# Tuning a nanobody against (S)-2-hydroxy-acid oxidase

The target is (S)-2-hydroxy-acid oxidase from *Sphingopyxis macrogoltabida*, or possibly one domain of it: MKGRPPSWNPFAGLYPHTWTEVIEFGSKGRLGMPAAVRRRLTWFESATAQGLLATLEPNGRAKLDAWEDHGNEVVQLVRKAIDAASSGKSDMALAALDRYLHISVEDNGRLVAPSNMVSHLDPTGTGKARVVVRDDELWLWSEIKWEAERKDRLALLHRQ

The starting nanobody (VHH) is: QVQLQESGGGLVQAGGSLRLSCTASGRTSKINSTGWFRQAPGKDREFVAAIFSFDISLDNAGSVKGRFTISRDNAKNTVYLQMNSLKPEDTAVYYCAAGYVSFTINPDDYDYWGQGTQVTVSS

This is the structural model for those sequences.
Amino acid sequence: MKGRPPSWNPFAGLYPHTWTEVIEFGSKGRLGMPAAVRRRLTWFESATAQGLLATLEPNGRAKLDAWEDHGNEVVQLVRKAIDAASSGKSDMALAALDRYLHISVEDNGRLVAPSNMVSHLDPTGTGKARVVVRDDELWLWSEIKWEAERKDRLALLHRQ
Amino acid sequence: QVQLQESGGGLVQAGGSLRLSCTASGRTSKINSTGWFRQAPGKDREFVAAIFSFDISLDNAGSVKGRFTISRDNAKNTVYLQMNSLKPEDTAVYYCAAGYVSFTINPDDYDYWGQGTQVTVSS
């Protein structure tokens, strides 16, 4: 690691308390969550026992939460979607099954990203995703989407 | 790190029933999905049924139409597939699979697989 400490952020005036870095997918969708990211989340280490909820968002993003915080509500939504599919409304039910994912955290802190999460975050196959921590929230972004919005953030900084 | 052993396959006449069992051993505490897939000769592997975290279950309504029921006995680390009203088109090798991802019917998301058990349904 040459040069700058991980906490240095030239955009701090635009995105206070934001931590971000690129991470790489390992084999079979494993994602190593860096120690710097994990330490910035008050909930991450206690959540590893029950796993995480991944919510896939339309813009190449996924929000990661502790399963304990929203898991029961998600279970009810998934159950309702499965019931609706049995009545022949399969496309909307399958979309709900694709949106909400219960994922494990391995003993070494790596996430097991399912195939539809990998496709969502890395549709062009670069092998990379962007981690963003802000306000005690953990997000993963498609690097393409992150870079597109980076141009907008730089334009805002220029006006300051 | 997880081994799966299927049992309960065999020969049965059409209209009959079988119960398949899948017993897991090893480091099973992080397993979120256990399911059954089947493969007939010359065909692709097909999702049959799965039981997910929090006892949510799903079957392939297009092919099994509620004739199969999946259940779990956590004390025995065993998942069962009760197959009723069996038809000759149910003839296949049935594979148990387990994975760390819940709410998926995609075989690529299942990390561990058993050796398979043959089910043959005669006319």

Numbering runs sequentially along each chain, without an antibody scheme. The site centers on the target's Leu101–Ile103 strand and the loop that follows, Ser104 to Asp107, where all three CDRs make hydrogen bonds. CDR2 and CDR3 also cover a largely hydrophobic helical surface formed by target Trp67, Val75, Val78 and Ile82, and CDR3 extends to target Pro114, Ser115 and Arg30.

All structures and changes in binding here are computational predictions, not experimental observations.

## Trial 1: K30R + F54Q + F103L

K30R + F54Q + F103L is computed to be strongly unfavorable against the starting design, our first baseline. Binder Lys30 normally hydrogen-bonds to the target backbone at Thr48 and Val105, while both phenylalanines lie against target Trp67 and His102. The variant has no reliable pose. Lost aromatic packing or a poorly fitting guanidinium could be responsible, but the edits cannot be separated.

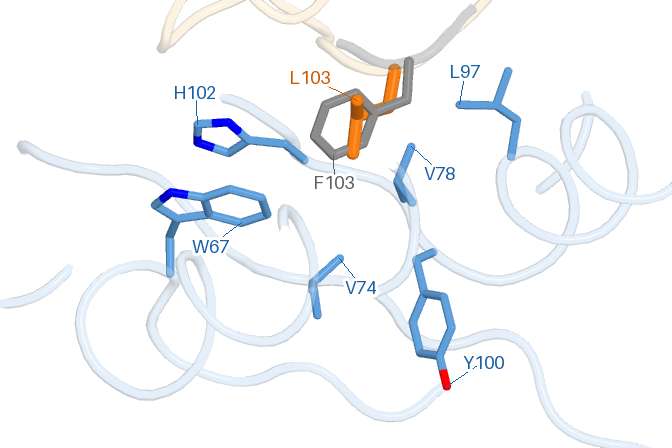
F103L among target Trp67, Val78 and His102, with the old side chain gray, the new one orange and target residues blue. These views use one predicted model apiece and draw its polar contacts as dashes; only those that persist from model to model count as bonds in the text.

## Trial 2: F52W + N106W

Together, F52W + N106W are computed to be strongly favorable, and both enter the baseline. In CDR2, Phe52 has no lasting partner, whereas the larger indole reaches target Leu97. In CDR3, Trp106 gives up a hydrogen bond to target Ser115 and only grazes that residue and Asn116. Contacts along the strand also shift, with binder Asn32 gaining a bond to the backbone of target His102. The hydrophobic contact at 52 seems the likelier source of the gain, though neither edit is tested alone.

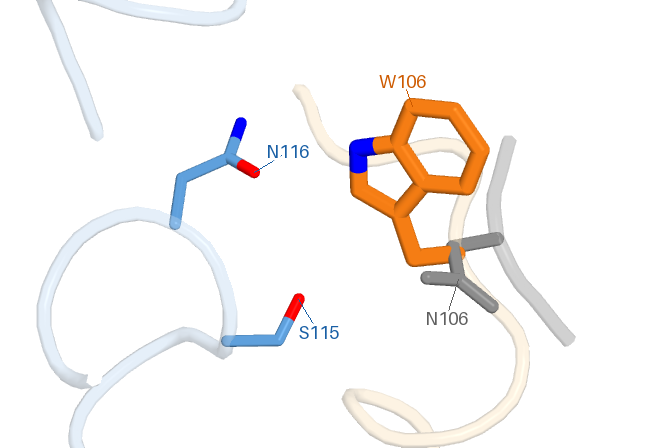
N106W beside target Ser115 and Asn116.

## Trial 3: S53D + I105F

S53D + I105F is computed to be unfavorable, so the baseline stays. Ser53 in CDR2 hydrogen-bonds to target His102, while aspartate merely rests against it. In CDR3, Phe105 packs against target Leu94, which isoleucine hardly reaches. The added packing may be too little to pay for a lost bond and a partly buried charge.

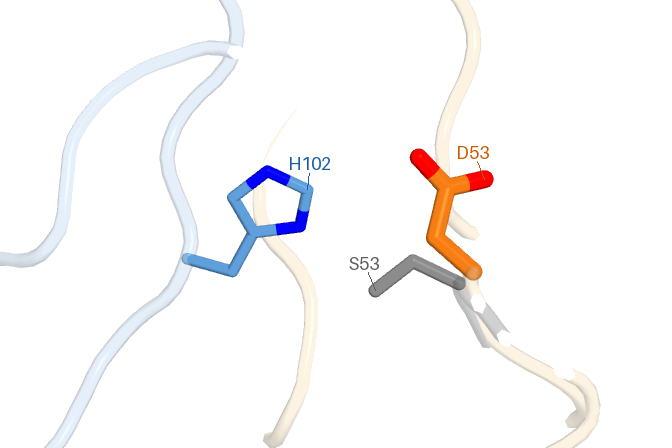
S53D next to target His102.

## Trial 4: S53H + Y100D

The pair S53H + Y100D is computed to be highly unfavorable and is dropped. Baseline Tyr100, in CDR3, covers target Ser104 and Val112 and shares a main-chain hydrogen bond with Ser104. Aspartate replaces that ring with a short, charged group, while histidine puts bulk where binder Ser53 bonds to target His102. Either could disrupt the fit, but the variant cannot be placed with confidence.

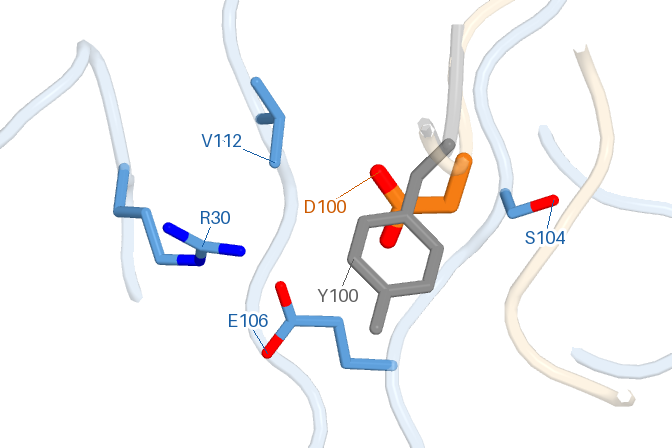
Y100D, laid onto the baseline pose, with target Arg30, Ser104, Glu106 and Val112.

## Trial 5: S102Y

On its own, S102Y is computed to be strongly unfavorable. Ser102 in CDR3 pairs backbone to backbone with target His102. Tyrosine could in principle keep that bond, yet no dependable pose emerges. I suspect the chains run too close here to leave room for a ring. Serine stays.

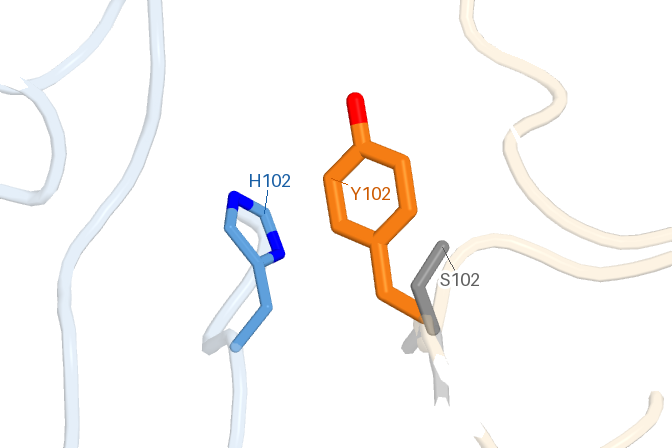
S102Y beside target His102.

## Trial 6: S53T + Y100H

S53T + Y100H is computed to be unfavorable and is not kept. Binder Thr53 retains a hydroxyl but loses the hydrogen bond to target His102. Binder His100 still bonds through its backbone to target Ser104, without tyrosine's packing on Ser104 and Val112. In CDR1, Lys30 and Asn32 lose hydrogen bonds too, suggesting that modest substitutions can unsettle a neighboring loop.

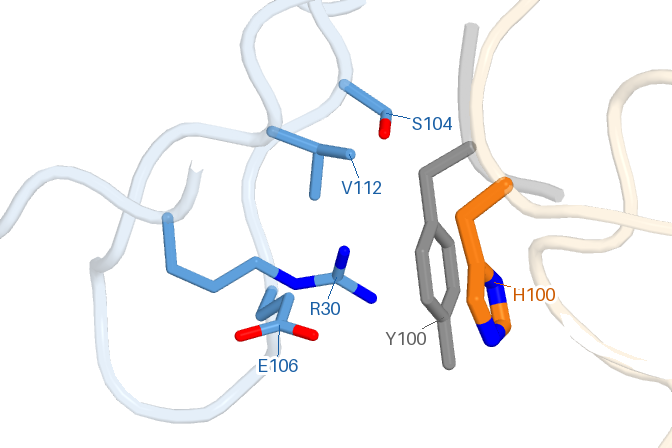
Y100H with target Arg30, Ser104, Glu106 and Val112.

## Trial 7: D109N

The edit D109N is computed to be about neutral, and the baseline keeps aspartate. The amide preserves this CDR3 residue's hydrogen bonds to target Ser115 and its contact with Pro114, so the charge appears dispensable. Elsewhere, binder Trp106 gains a hydrogen bond to target Asp98 while binder Asp111 loses its salt bridge to target Arg30, changes that may offset each other.

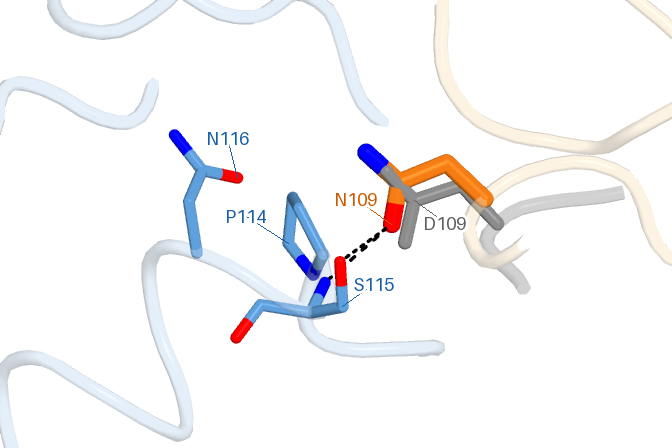
D109N near target Pro114, Ser115 and Asn116.

## Trial 8: L58T

L58T is computed to be unfavorable by a wide margin, so leucine remains. This CDR2 residue leans on Ile82 in a target helix. Threonine is shorter, more polar and branched next to the backbone, and its shape may suit the spot poorly. Without a trustworthy pose, the cause is uncertain.

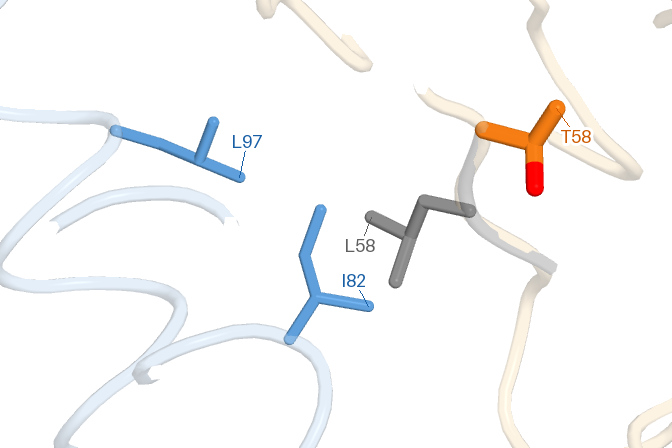
L58T, superposed on the baseline pose, with target Ile82 and Leu97.

## Trial 9: S102L + F103I + D111E

Combined, S102L + F103I + D111E are computed to be strongly unfavorable, and none is retained. All three CDR3 positions have partners in the baseline: Ser102 pairs with target His102, Phe103 nestles against target Trp67, Val78, Leu101 and His102, and Asp111 forms the salt bridge to target Arg30. The variant's placement is unresolved. Crowding at 102, loss of the flat ring and a longer acid are all plausible costs.

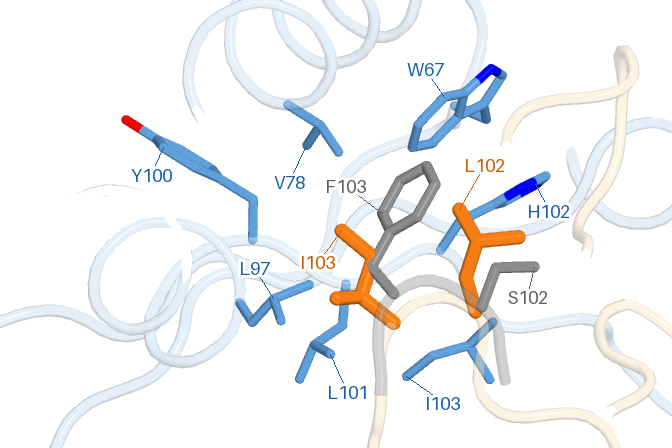
F103I and S102L, laid onto the baseline pose, among target Trp67, Val78, Leu101 and His102.

## Trial 10: F54G

F54G is computed to be favorable and joins the baseline. Glycine removes this CDR2 position's packing against target Trp67, Val75 and His102, leaving only the backbone hydrogen bond to target Arg79. The contacts do not explain the gain. Perhaps glycine lets the loop adopt a less strained turn.

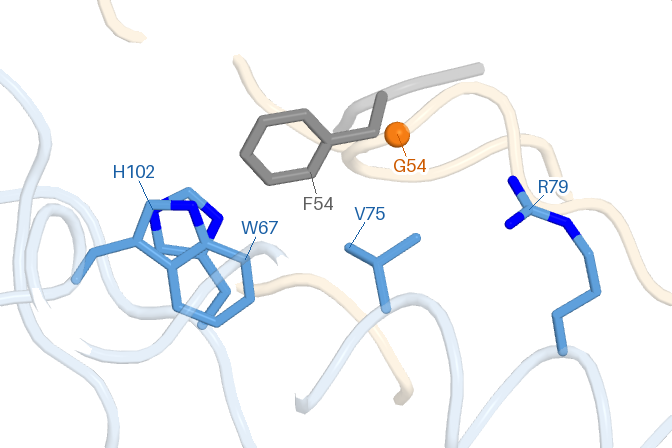
F54G with target Trp67, Val75, Arg79 and His102.

## Trial 11: F103L + D111Y

Against that baseline, F103L + D111Y is computed to be highly unfavorable and is discarded. Leucine replaces the ring lying against target Trp67, Val78 and Leu101, and tyrosine cannot form a salt bridge with target Arg30. No convincing pose results. This is another large setback involving binder Phe103, although again it is not changed alone.

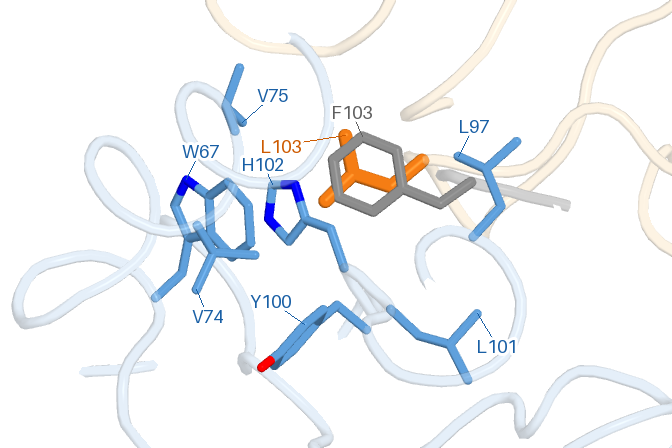
F103L among target Trp67, Val75, Leu101 and His102.

## Trial 12: L58N

L58N is computed to be roughly neutral and is not carried forward. Asparagine still contacts target Ile82. Binder Trp52 shifts from target Leu97 to Ile82, and binder Tyr100 and Val101 lose their packing on target Val112. Since a polar residue is tolerated at 58, threonine's problem is more likely its branching than its polarity.

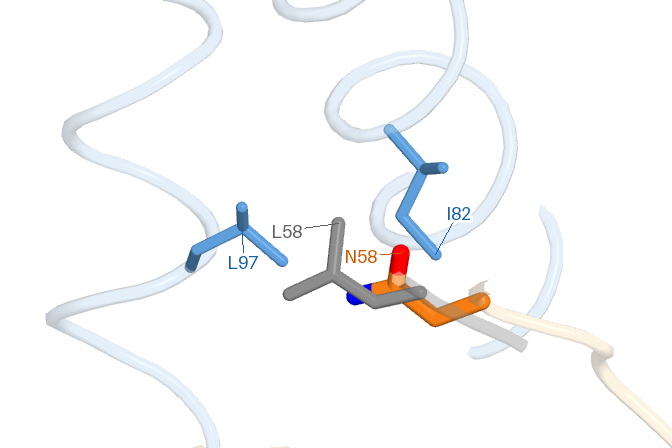
L58N beside target Ile82 and Leu97.

## Trial 13: K30L + S102R

K30L + S102R is computed to be strongly unfavorable, leaving the baseline unchanged. Binder Lys30 by now forms a salt bridge with target Asp107 as well as bonding to the Thr48 and Val105 backbone, and a leucine side chain can do neither. Arginine adds bulk and charge where binder Ser102 meets the target strand. The variant gives no reliable structure from which to apportion the loss.

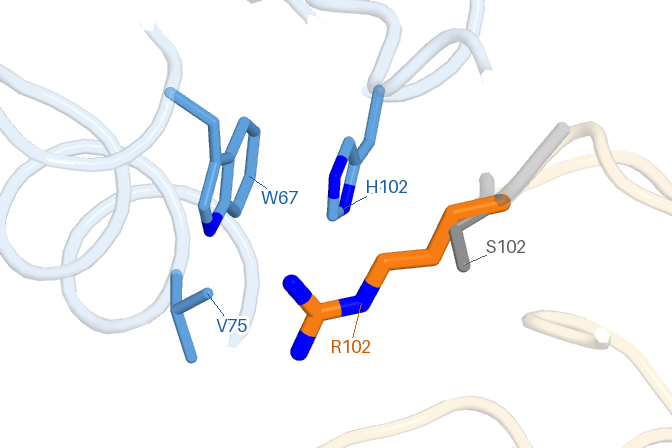
S102R with target Trp67, Val75 and His102.

## Trial 14: S102R

Taken alone, S102R is also computed to be strongly unfavorable and is set aside. The pose is again uncertain, so the main-chain bond to target His102 cannot be assessed. This edit suffices for a large loss, which leaves the cost of K30L unknown. That both arginine and tyrosine fare so poorly points to a size limit.

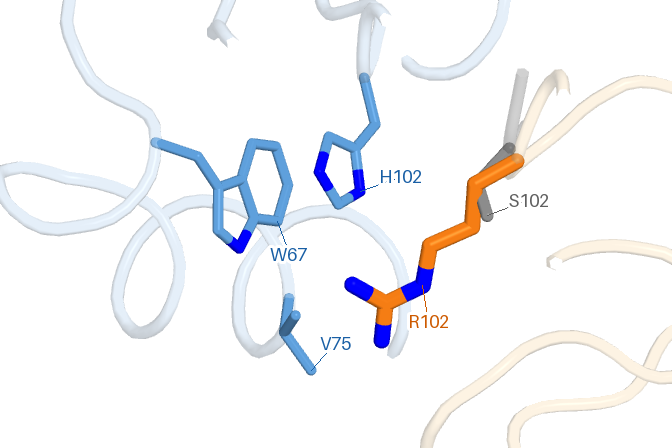
The single edit S102R near target Trp67, Val75 and His102.

## Trial 15: R27K + T104V + W106N

R27K + T104V + W106N is computed to be strongly favorable and becomes the baseline. In CDR3, Thr104 has no persistent contact, whereas the similarly shaped but nonpolar valine packs against target Pro114. Restoring binder Asn106 recovers the hydrogen bond to target Ser115. In CDR1, Lys27 only brushes target Asp107, and both positions 27 and 30 lose their salt bridges to it. The CDR3 gains plausibly outweigh those losses, though no single edit can take the credit.

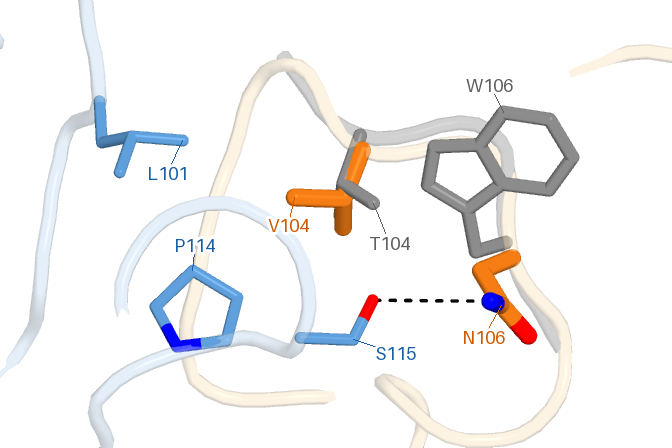
T104V and W106N with target Leu101, Pro114 and Ser115.

## Trial 16: N32I + V104T

N32I + V104T is computed to be unfavorable and is not adopted. Asn32 in CDR1 hydrogen-bonds to target Ser104 and the His102 backbone, while isoleucine offers only packing on target His102 and Ile103. Binder Thr104 lets go of target Pro114, and binder Val101 loses target Leu101 and Ile103, though binder Ile56 and Phe103 gain some packing. The result fits a preference for a polar residue at 32 and a nonpolar one at 104, without separating the two.

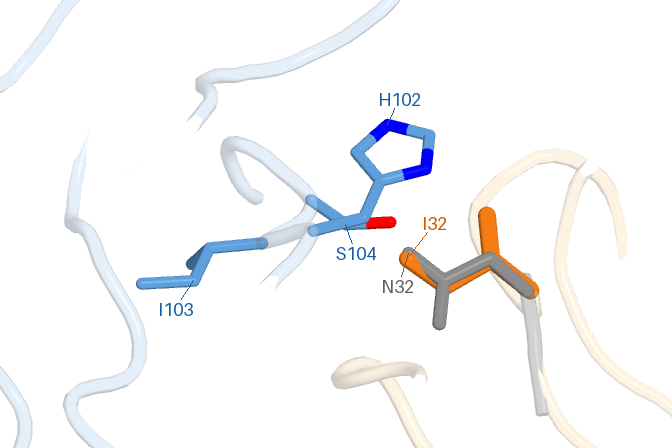
N32I against target His102, Ile103 and Ser104.

## The resulting design

The best design comes from trial 15 and carries R27K + F52W + F54G + T104V, a set computed to be strongly favorable relative to the start.

Its sequence is: QVQLQESGGGLVQAGGSLRLSCTASGKTSKINSTGWFRQAPGKDREFVAAIWSGDISLDNAGSVKGRFTISRDNAKNTVYLQMNSLKPEDTAVYYCAAGYVSFVINPDDYDYWGQGTQVTVSS

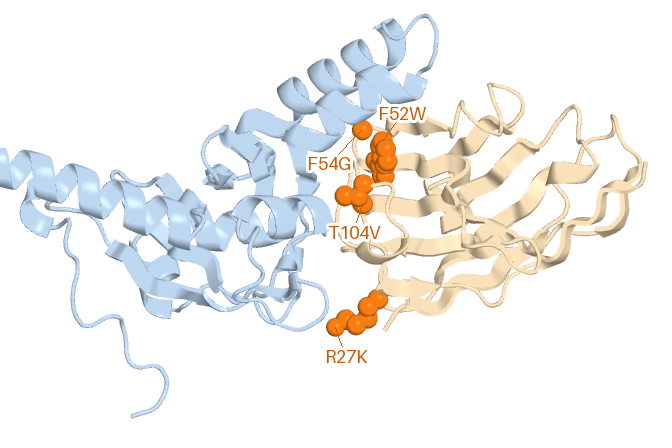
The final complex, with the target pale blue, the binder pale orange and side chains that differ from the start as orange spheres.

## What this target wants

The predictions favor a binder that hydrogen-bonds closely along target His102 to Val105. That means keeping binder Lys30, Asn32 and Ser53 for their polar side chains, Tyr100 for its main-chain bond and ring, and a small residue at 102. Avoiding bulk at 102 is the best-supported lesson, because single edits show it.

Around that core, the favored design places nonpolar side chains on nonpolar patches: binder Phe103 on target Trp67, Val78 and Leu101, binder Trp52 on target Leu97, binder Ile56 on target Val75 and Val78, and binder Val101 and Val104 on target Pro114. Target Ser115 takes hydrogen bonds from binder Asn106 and an acid or amide at 109, and target Arg30 pairs with binder Asp111. Most of these preferences rest on combined edits or on contacts alone.

The predictions argue against threonine at binder position 58 and, less directly, against replacing Ser53, Tyr100 or Phe103. They do not reward every contact: glycine is preferred to phenylalanine at 54, and the best design does without salt bridges to target Asp107.